Biochemist: A histidine, the only one in the target, sits on a helix beside an acidic loop. The target is a DUF6894 domain-containing protein from Alphaproteobacteria, and the binder is a nanobody, each numbered sequentially along its chain.

Target: MPRYFFTVQGDPEPDREGNEIPDLALAKCEAVKMAGHLICDAASTFWDTQQFTMSVTNEAGLTLFTLEFLGLEAPSIMNWPGSTR

Starting nanobody: QVQLVESGGGLVQTGGSLRLSCAASGRTKYVYAVGWFRQAPGKEREFVSSIDLYDNDTFYANSVKGRFTISRDNAKNTVYLQMNSLKAEDTAVYYCAADKISYTDGSNEDYYNYWGQGTQVTVSS

Folding the sequences together gives this model.
């Protein structure tokens, strides 16, 4: 069964174990669920980088797909309290 | 990356109760599936119960439904197995297993990357 490795940008420790998943379609579904959990857990600090990135590779190290979740502020609020730079 | 330690095993009479604990340490922020398995002497390891830590969906082997309850501690990353109405056939070493993903009902031991060393449960008749 194919093995997939899930690496989150900014995490100092890579996914060393990976997971056996029957096919790519199911791997994409699991990646979305995993990303959702991680984004939710980090919601209070998400806007520090405005970005979440997860890359999924196979046993050979080939990148199969990447997930990105982006937060973008409108220019009109640049000087409001709580805005990022 | 994840270490699991079971506790709470012991000797109990038929009809009694025990509560097993599974404490996870290490890279636990990625753990979303926890399962309990058991192995009696001379038998293959079998599924007991599982929980998905994201939505708290739980699953049970038919032999333990209505008697065993899997749960979690919201204050700590600890999973429990409450075992009531124990029978001699429940005598086994109980193992905690964990993984980054929850696969269907969590009954396939091959999908768990992390395993504890086990805790003995003995039910005397």

Structural biologist: Every structure and outcome here is a computed prediction, with no assay behind it. The nanobody's CDR1 meets target Asp11 and Glu13, CDR2 reaches His37, and CDR3 lies across Asn19, Ile21 and Glu30.

Biochemist: Does R27L/Y30V/I101Y damage binding?

Structural biologist: It does; predicted binding suffers. In the parent, binder Arg27 forms a salt bridge with target Asp11, Tyr30 hydrogen-bonds to Asp11 and rests against Val8 and Leu38, and Ile101 contacts Asn19, Ile21 and Glu30. The variant has no reliable pose. Leucine and valine cannot make those polar bonds, and tyrosine may crowd position 101.

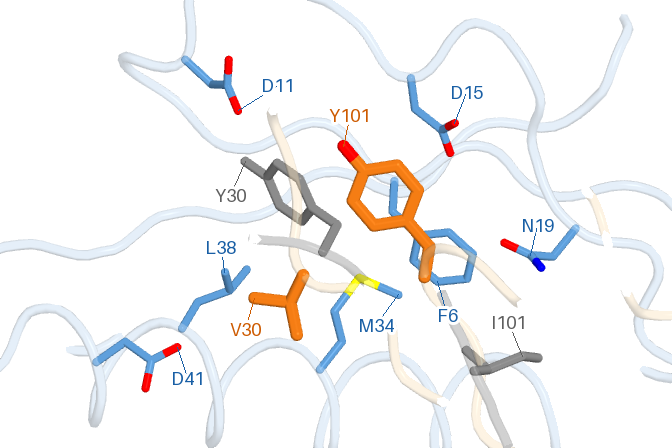
I101Y and Y30V laid onto the parent's pose near target Asp11, Asn19 and Leu38, with old side chains gray, new ones orange and target residues blue. The close-ups each come from a single predicted structure, whose polar contacts are dashed; the discussion ignores those that don't recur across predictions.

Biochemist: How do you rate R27I/Y54L?

Structural biologist: Harmful, most likely. The binder again gives up the arginine beside target Asp11 and Glu13, and also the Tyr54 ring against His37. Its placement becomes uncertain, and either loss could be responsible.

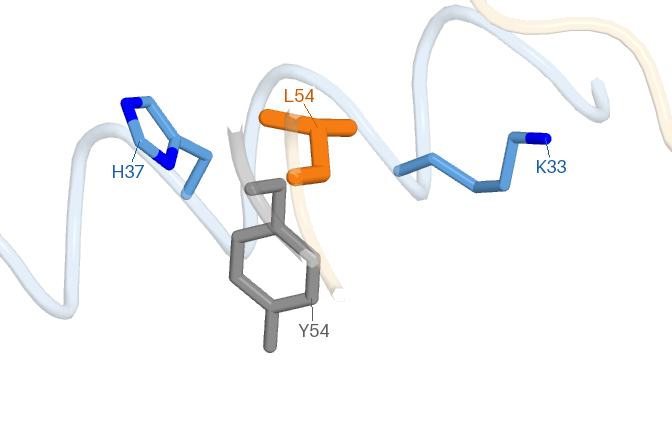
Y54L with target Lys33 and His37.

Biochemist: Is A33G/I101L better than the parent, worse, or the same?

Structural biologist: Better, by prediction. Binder Leu101 keeps isoleucine's contacts and also reaches target Met34, so its different branching may suit this partly hydrophobic patch. Position 33 makes no steady contact either way, though its edit could contribute. Binder Arg27 and Lys100 lose their salt bridges, while Arg27 and Gln1 gain hydrogen bonds to target backbone. This becomes the parent.

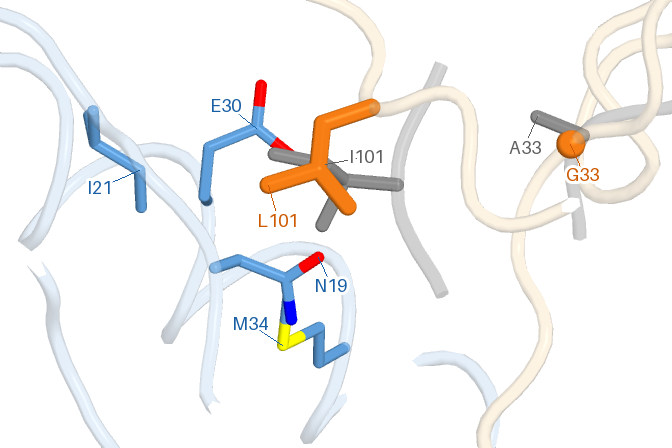
I101L and A33G with target Asn19, Ile21, Glu30 and Met34.

Biochemist: What does Y30V/Y103F do to affinity?

Structural biologist: It lowers predicted affinity sharply, leaving no dependable pose. Valine has neither the reach nor the hydroxyl that binder Tyr30 offers target Val8, Leu38 and Asp11. Binder Tyr103 lies against Ile21, Pro22 and Leu26, and phenylalanine keeps that ring but cannot hydrogen-bond to the Glu20 backbone. This variant cannot separate the effects.

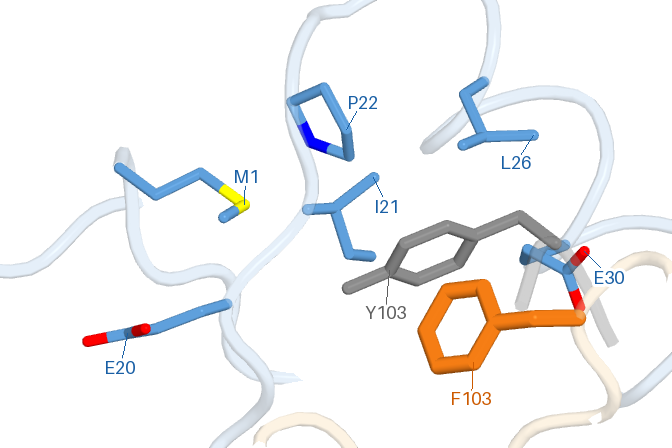
Y103F with target Glu20, Ile21, Pro22 and Leu26.

Biochemist: Any benefit from Y30G/N113Q?

Structural biologist: None; it is a large predicted liability. Glycine removes the binder's Tyr30 side chain altogether. Binder Asn113 hydrogen-bonds to target Arg3 and the Gly18 backbone, and the longer glutamine may misplace that amide. The complex is too uncertain to tell.

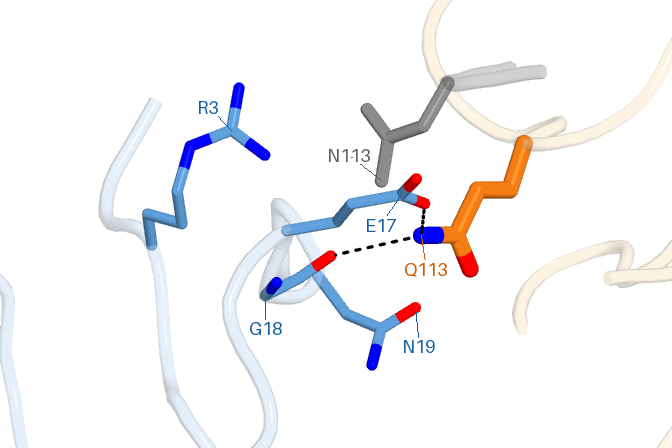
N113Q with target Arg3 and Gly18.

Biochemist: Does Y32F/Y54F hurt binding?

Structural biologist: It does, severely, in the prediction. Binder Tyr32 rests on target Met34 and Tyr54 on His37. Only the hydroxyls go, and neither bonds to the target in this parent, so the contacts don't explain why the pose becomes unreliable.

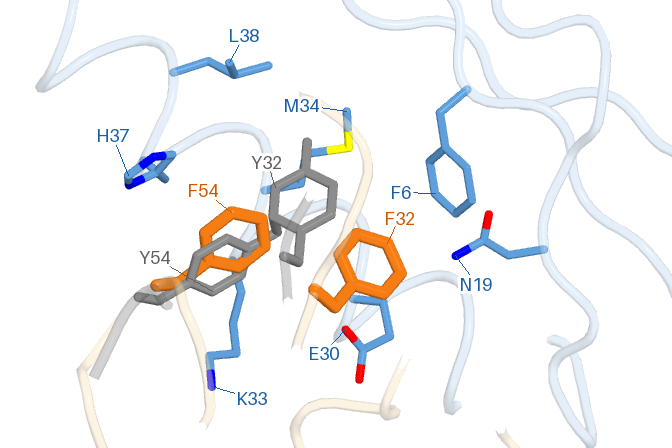
Y54F and Y32F with target Met34 and His37.

Biochemist: Your rating of R27S/D99H?

Structural biologist: Very harmful, most likely, with no clear docking. Binder Arg27 hydrogen-bonds to the backbone of target Phe6 and Glu13 and lies along Asp15. Serine is short and uncharged, presumably a poor match for this acidic loop. Binder Asp99 only grazes Asn19, although a bulkier histidine could add trouble.

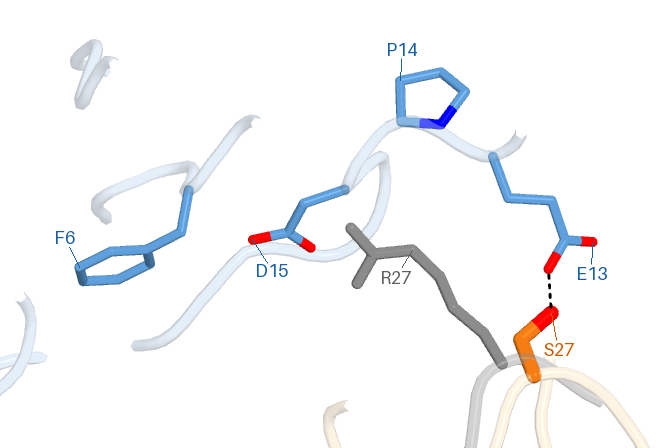
R27S with target Phe6, Glu13 and Asp15.

Biochemist: How does Y30N/S102R compare with the parent?

Structural biologist: Far worse, as modelled, and without a trustworthy pose. Asparagine can hydrogen-bond but lacks the ring of binder Tyr30. Binder Ser102 bonds to target Glu30 and Lys33, where arginine would bring bulk and a positive charge close to that lysine.

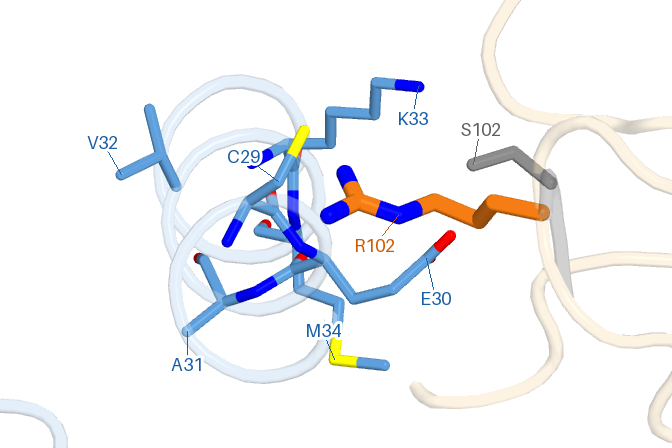
S102R laid onto the parent's pose beside target Glu30 and Lys33.

Biochemist: What happens to affinity with L101G/Y103F/Y111D?

Structural biologist: Predicted affinity falls steeply, and no convincing arrangement emerges. Glycine strips away binder Leu101's contact with target Ile21 and Met34, a plausible cause. But Tyr103 also loses its hydroxyl, and the Tyr111 ring against target Met1 becomes a small acid.

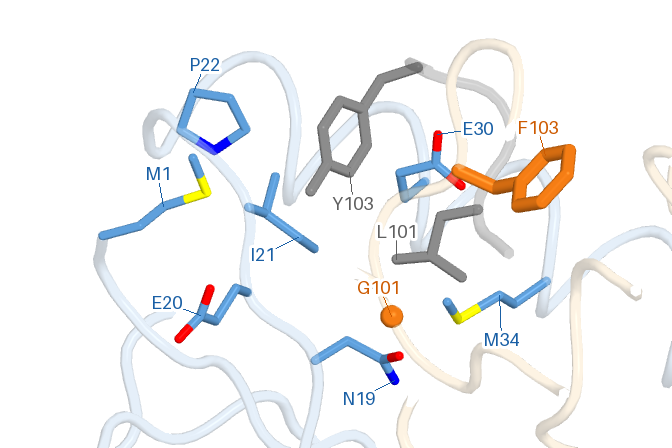
Y103F and L101G laid onto the parent's pose near target Glu20, Ile21 and Met34.

Biochemist: Anything gained from Y30H/S102Q/N113R?

Structural biologist: No, binding is expected to be much weaker, and the placement is unresolved. Histidine is shorter and more polar than binder Tyr30, glutamine may crowd Ser102's place against the helix, and arginine at 113 would face target Arg3. Every variant replacing Tyr30 has fared poorly, though always with other edits.

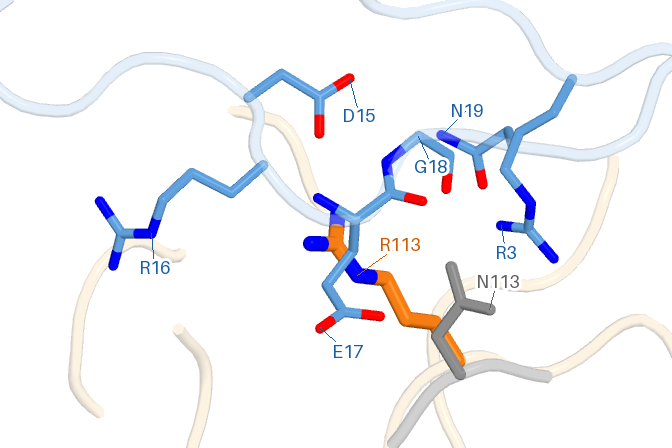
N113R laid onto the parent's pose near target Arg3 and Gly18.

Biochemist: Does T58L/Y103F/N108D damage binding?

Structural biologist: It doesn't; predicted binding improves. Binder Phe103 loses the bond to target Glu20 but still covers Ile21, Pro22 and Leu26, and keeps its backbone bond to Glu30. The hydroxyl thus looks dispensable, which points to the companion edits in the earlier Y103F variants. Positions 58 and 108 make no steady contact, and binder Asp99 gains a backbone bond to Asn19. No single edit can take the credit, and all carry forward.

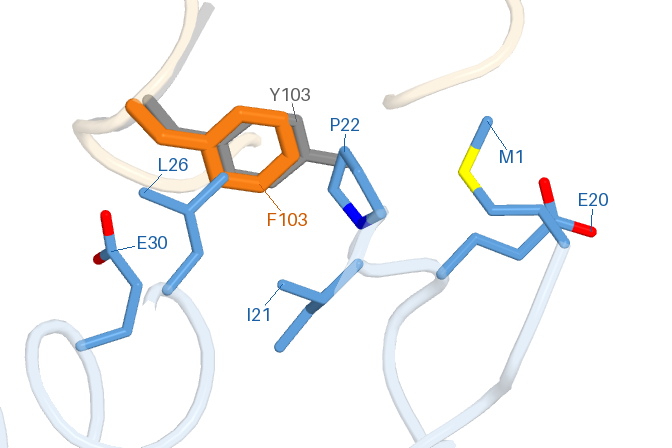
Y103F with target Glu20, Ile21, Pro22, Leu26 and Glu30.

Biochemist: How would you rate D55N/D99I?

Structural biologist: Beneficial, most likely. Binder position 55 stays clear of the target, and Ile99 loses the backbone bond to Asn19. Elsewhere, binder Lys100 gains a salt bridge with Glu17, Arg27 reaches Pro14 and Tyr30 reaches Met34, while Phe103 slips off Ile21, Pro22 and Leu26. Both edits remove negative charge, which may help against an acidic site. This is the new parent.

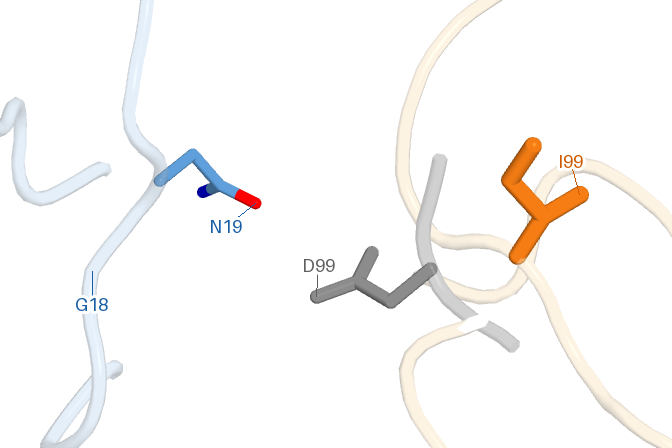
D99I with target Gly18 and Asn19.

Biochemist: Is L53G/Y111D better, worse or the same?

Structural biologist: Worse, by prediction. Binder position 53 only brushes target His37 before and after, and position 111 has no steady contact as either residue. The contacts offer no explanation, but glycine might loosen CDR2 next to Tyr54.

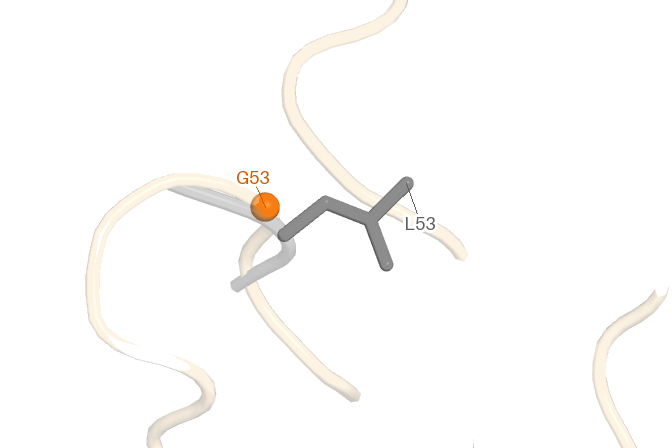
L53G, with no target residue close enough to draw.

Biochemist: What does L53G/N56G do to affinity?

Structural biologist: It lowers computed affinity. Binder position 53 loses its faint touch on target His37, and position 56 remains out of contact. Binder Phe103 picks up Ile21 and Glu30, evidently not enough. Extra flexibility in CDR2 is again a possible cost.

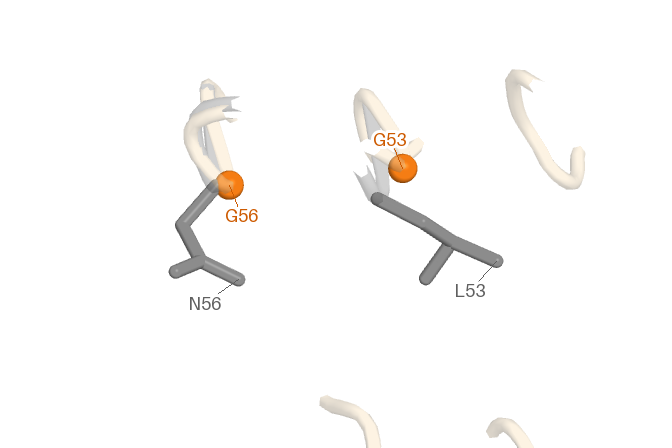
L53G and N56G, with no target residue within drawing range.

Biochemist: Any benefit from T104L/Y111D?

Structural biologist: No predicted benefit and no harm, so the parent stays. Neither binder position holds a target contact before or after. Y111D seems tolerable here, which casts suspicion on L53G in their earlier pairing.

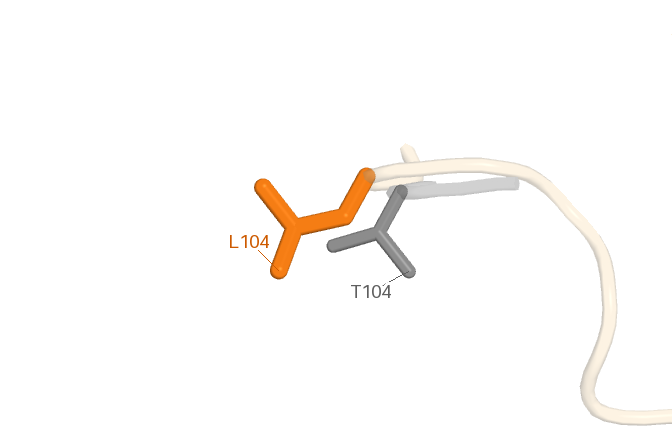
T104L, with no target residue near enough to show.

Biochemist: Does L53G/S107R weaken binding?

Structural biologist: It does, in the model. Binder Gly53 still skims target His37, and position 107 makes no steady contact as serine or arginine. Binder Phe103 regains Ile21, Pro22 and Leu26, but Ser102 loses its bond to Lys33. Every L53G variant does worse, suggesting that the leucine supports its loop, although the edit never appears alone.

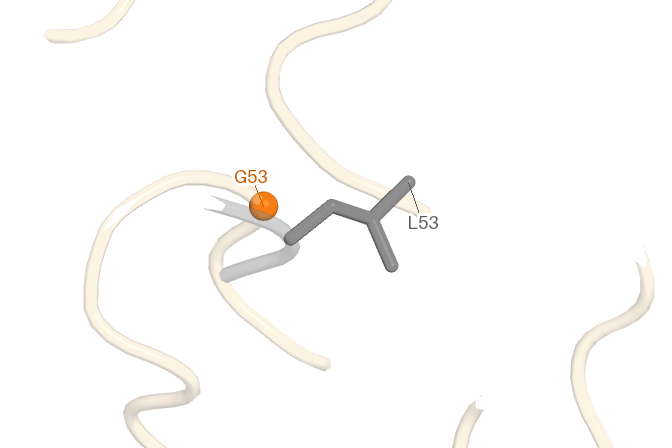
L53G, shown without target residues because none is close enough.

Biochemist: Which design comes out best overall?

Structural biologist: The one carrying A33G/D55N/T58L/D99I/I101L/Y103F/N108D. It is predicted to bind far better than the start, with moderate confidence in its interface.

Final nanobody: QVQLVESGGGLVQTGGSLRLSCAASGRTKYVYGVGWFRQAPGKEREFVSSIDLYNNDLFYANSVKGRFTISRDNAKNTVYLQMNSLKAEDTAVYYCAAIKLSFTDGSDEDYYNYWGQGTQVTVSS

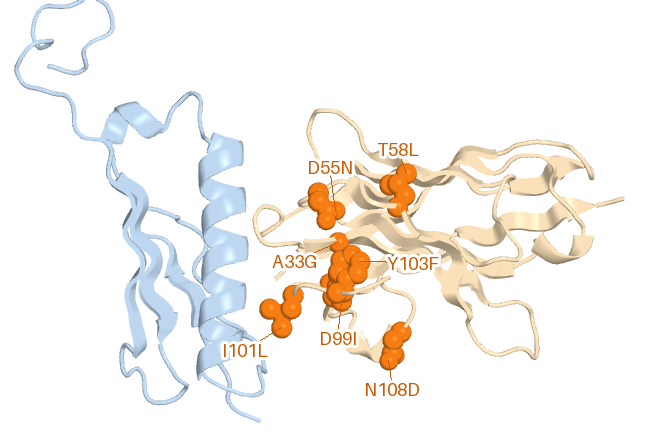
The final complex, target pale blue and binder pale orange, with side chains that differ from the start as orange spheres.

Biochemist: So what does this target want from a binder?

Structural biologist: The predictions favor long, positive side chains along its acidic loop: binder Arg27 by target Glu13 and Asp15, Lys29 at Asp11, and Lys100 at Glu17. Framework Lys76 likewise pairs with Asp41 on the helix. They favor tyrosine at binder position 30, spanning target Val8, Met34 and Leu38 while bonding to Asp11, and at 54, against Met34 and His37. In CDR3, they favor leucine at 101 against target Ile21, and a small, polar serine at 102 for Glu30 and Lys33. Position 103 accepts phenylalanine, and uncharged residues at 55 and 99 do well together.

Since the edits all come in combinations, the cautions are inferences: avoid replacing binder Arg27 or Tyr30, enlarging Ser102 or Asn113, removing the Tyr32 and Tyr54 hydroxyls together, or putting glycine at 53 or 101.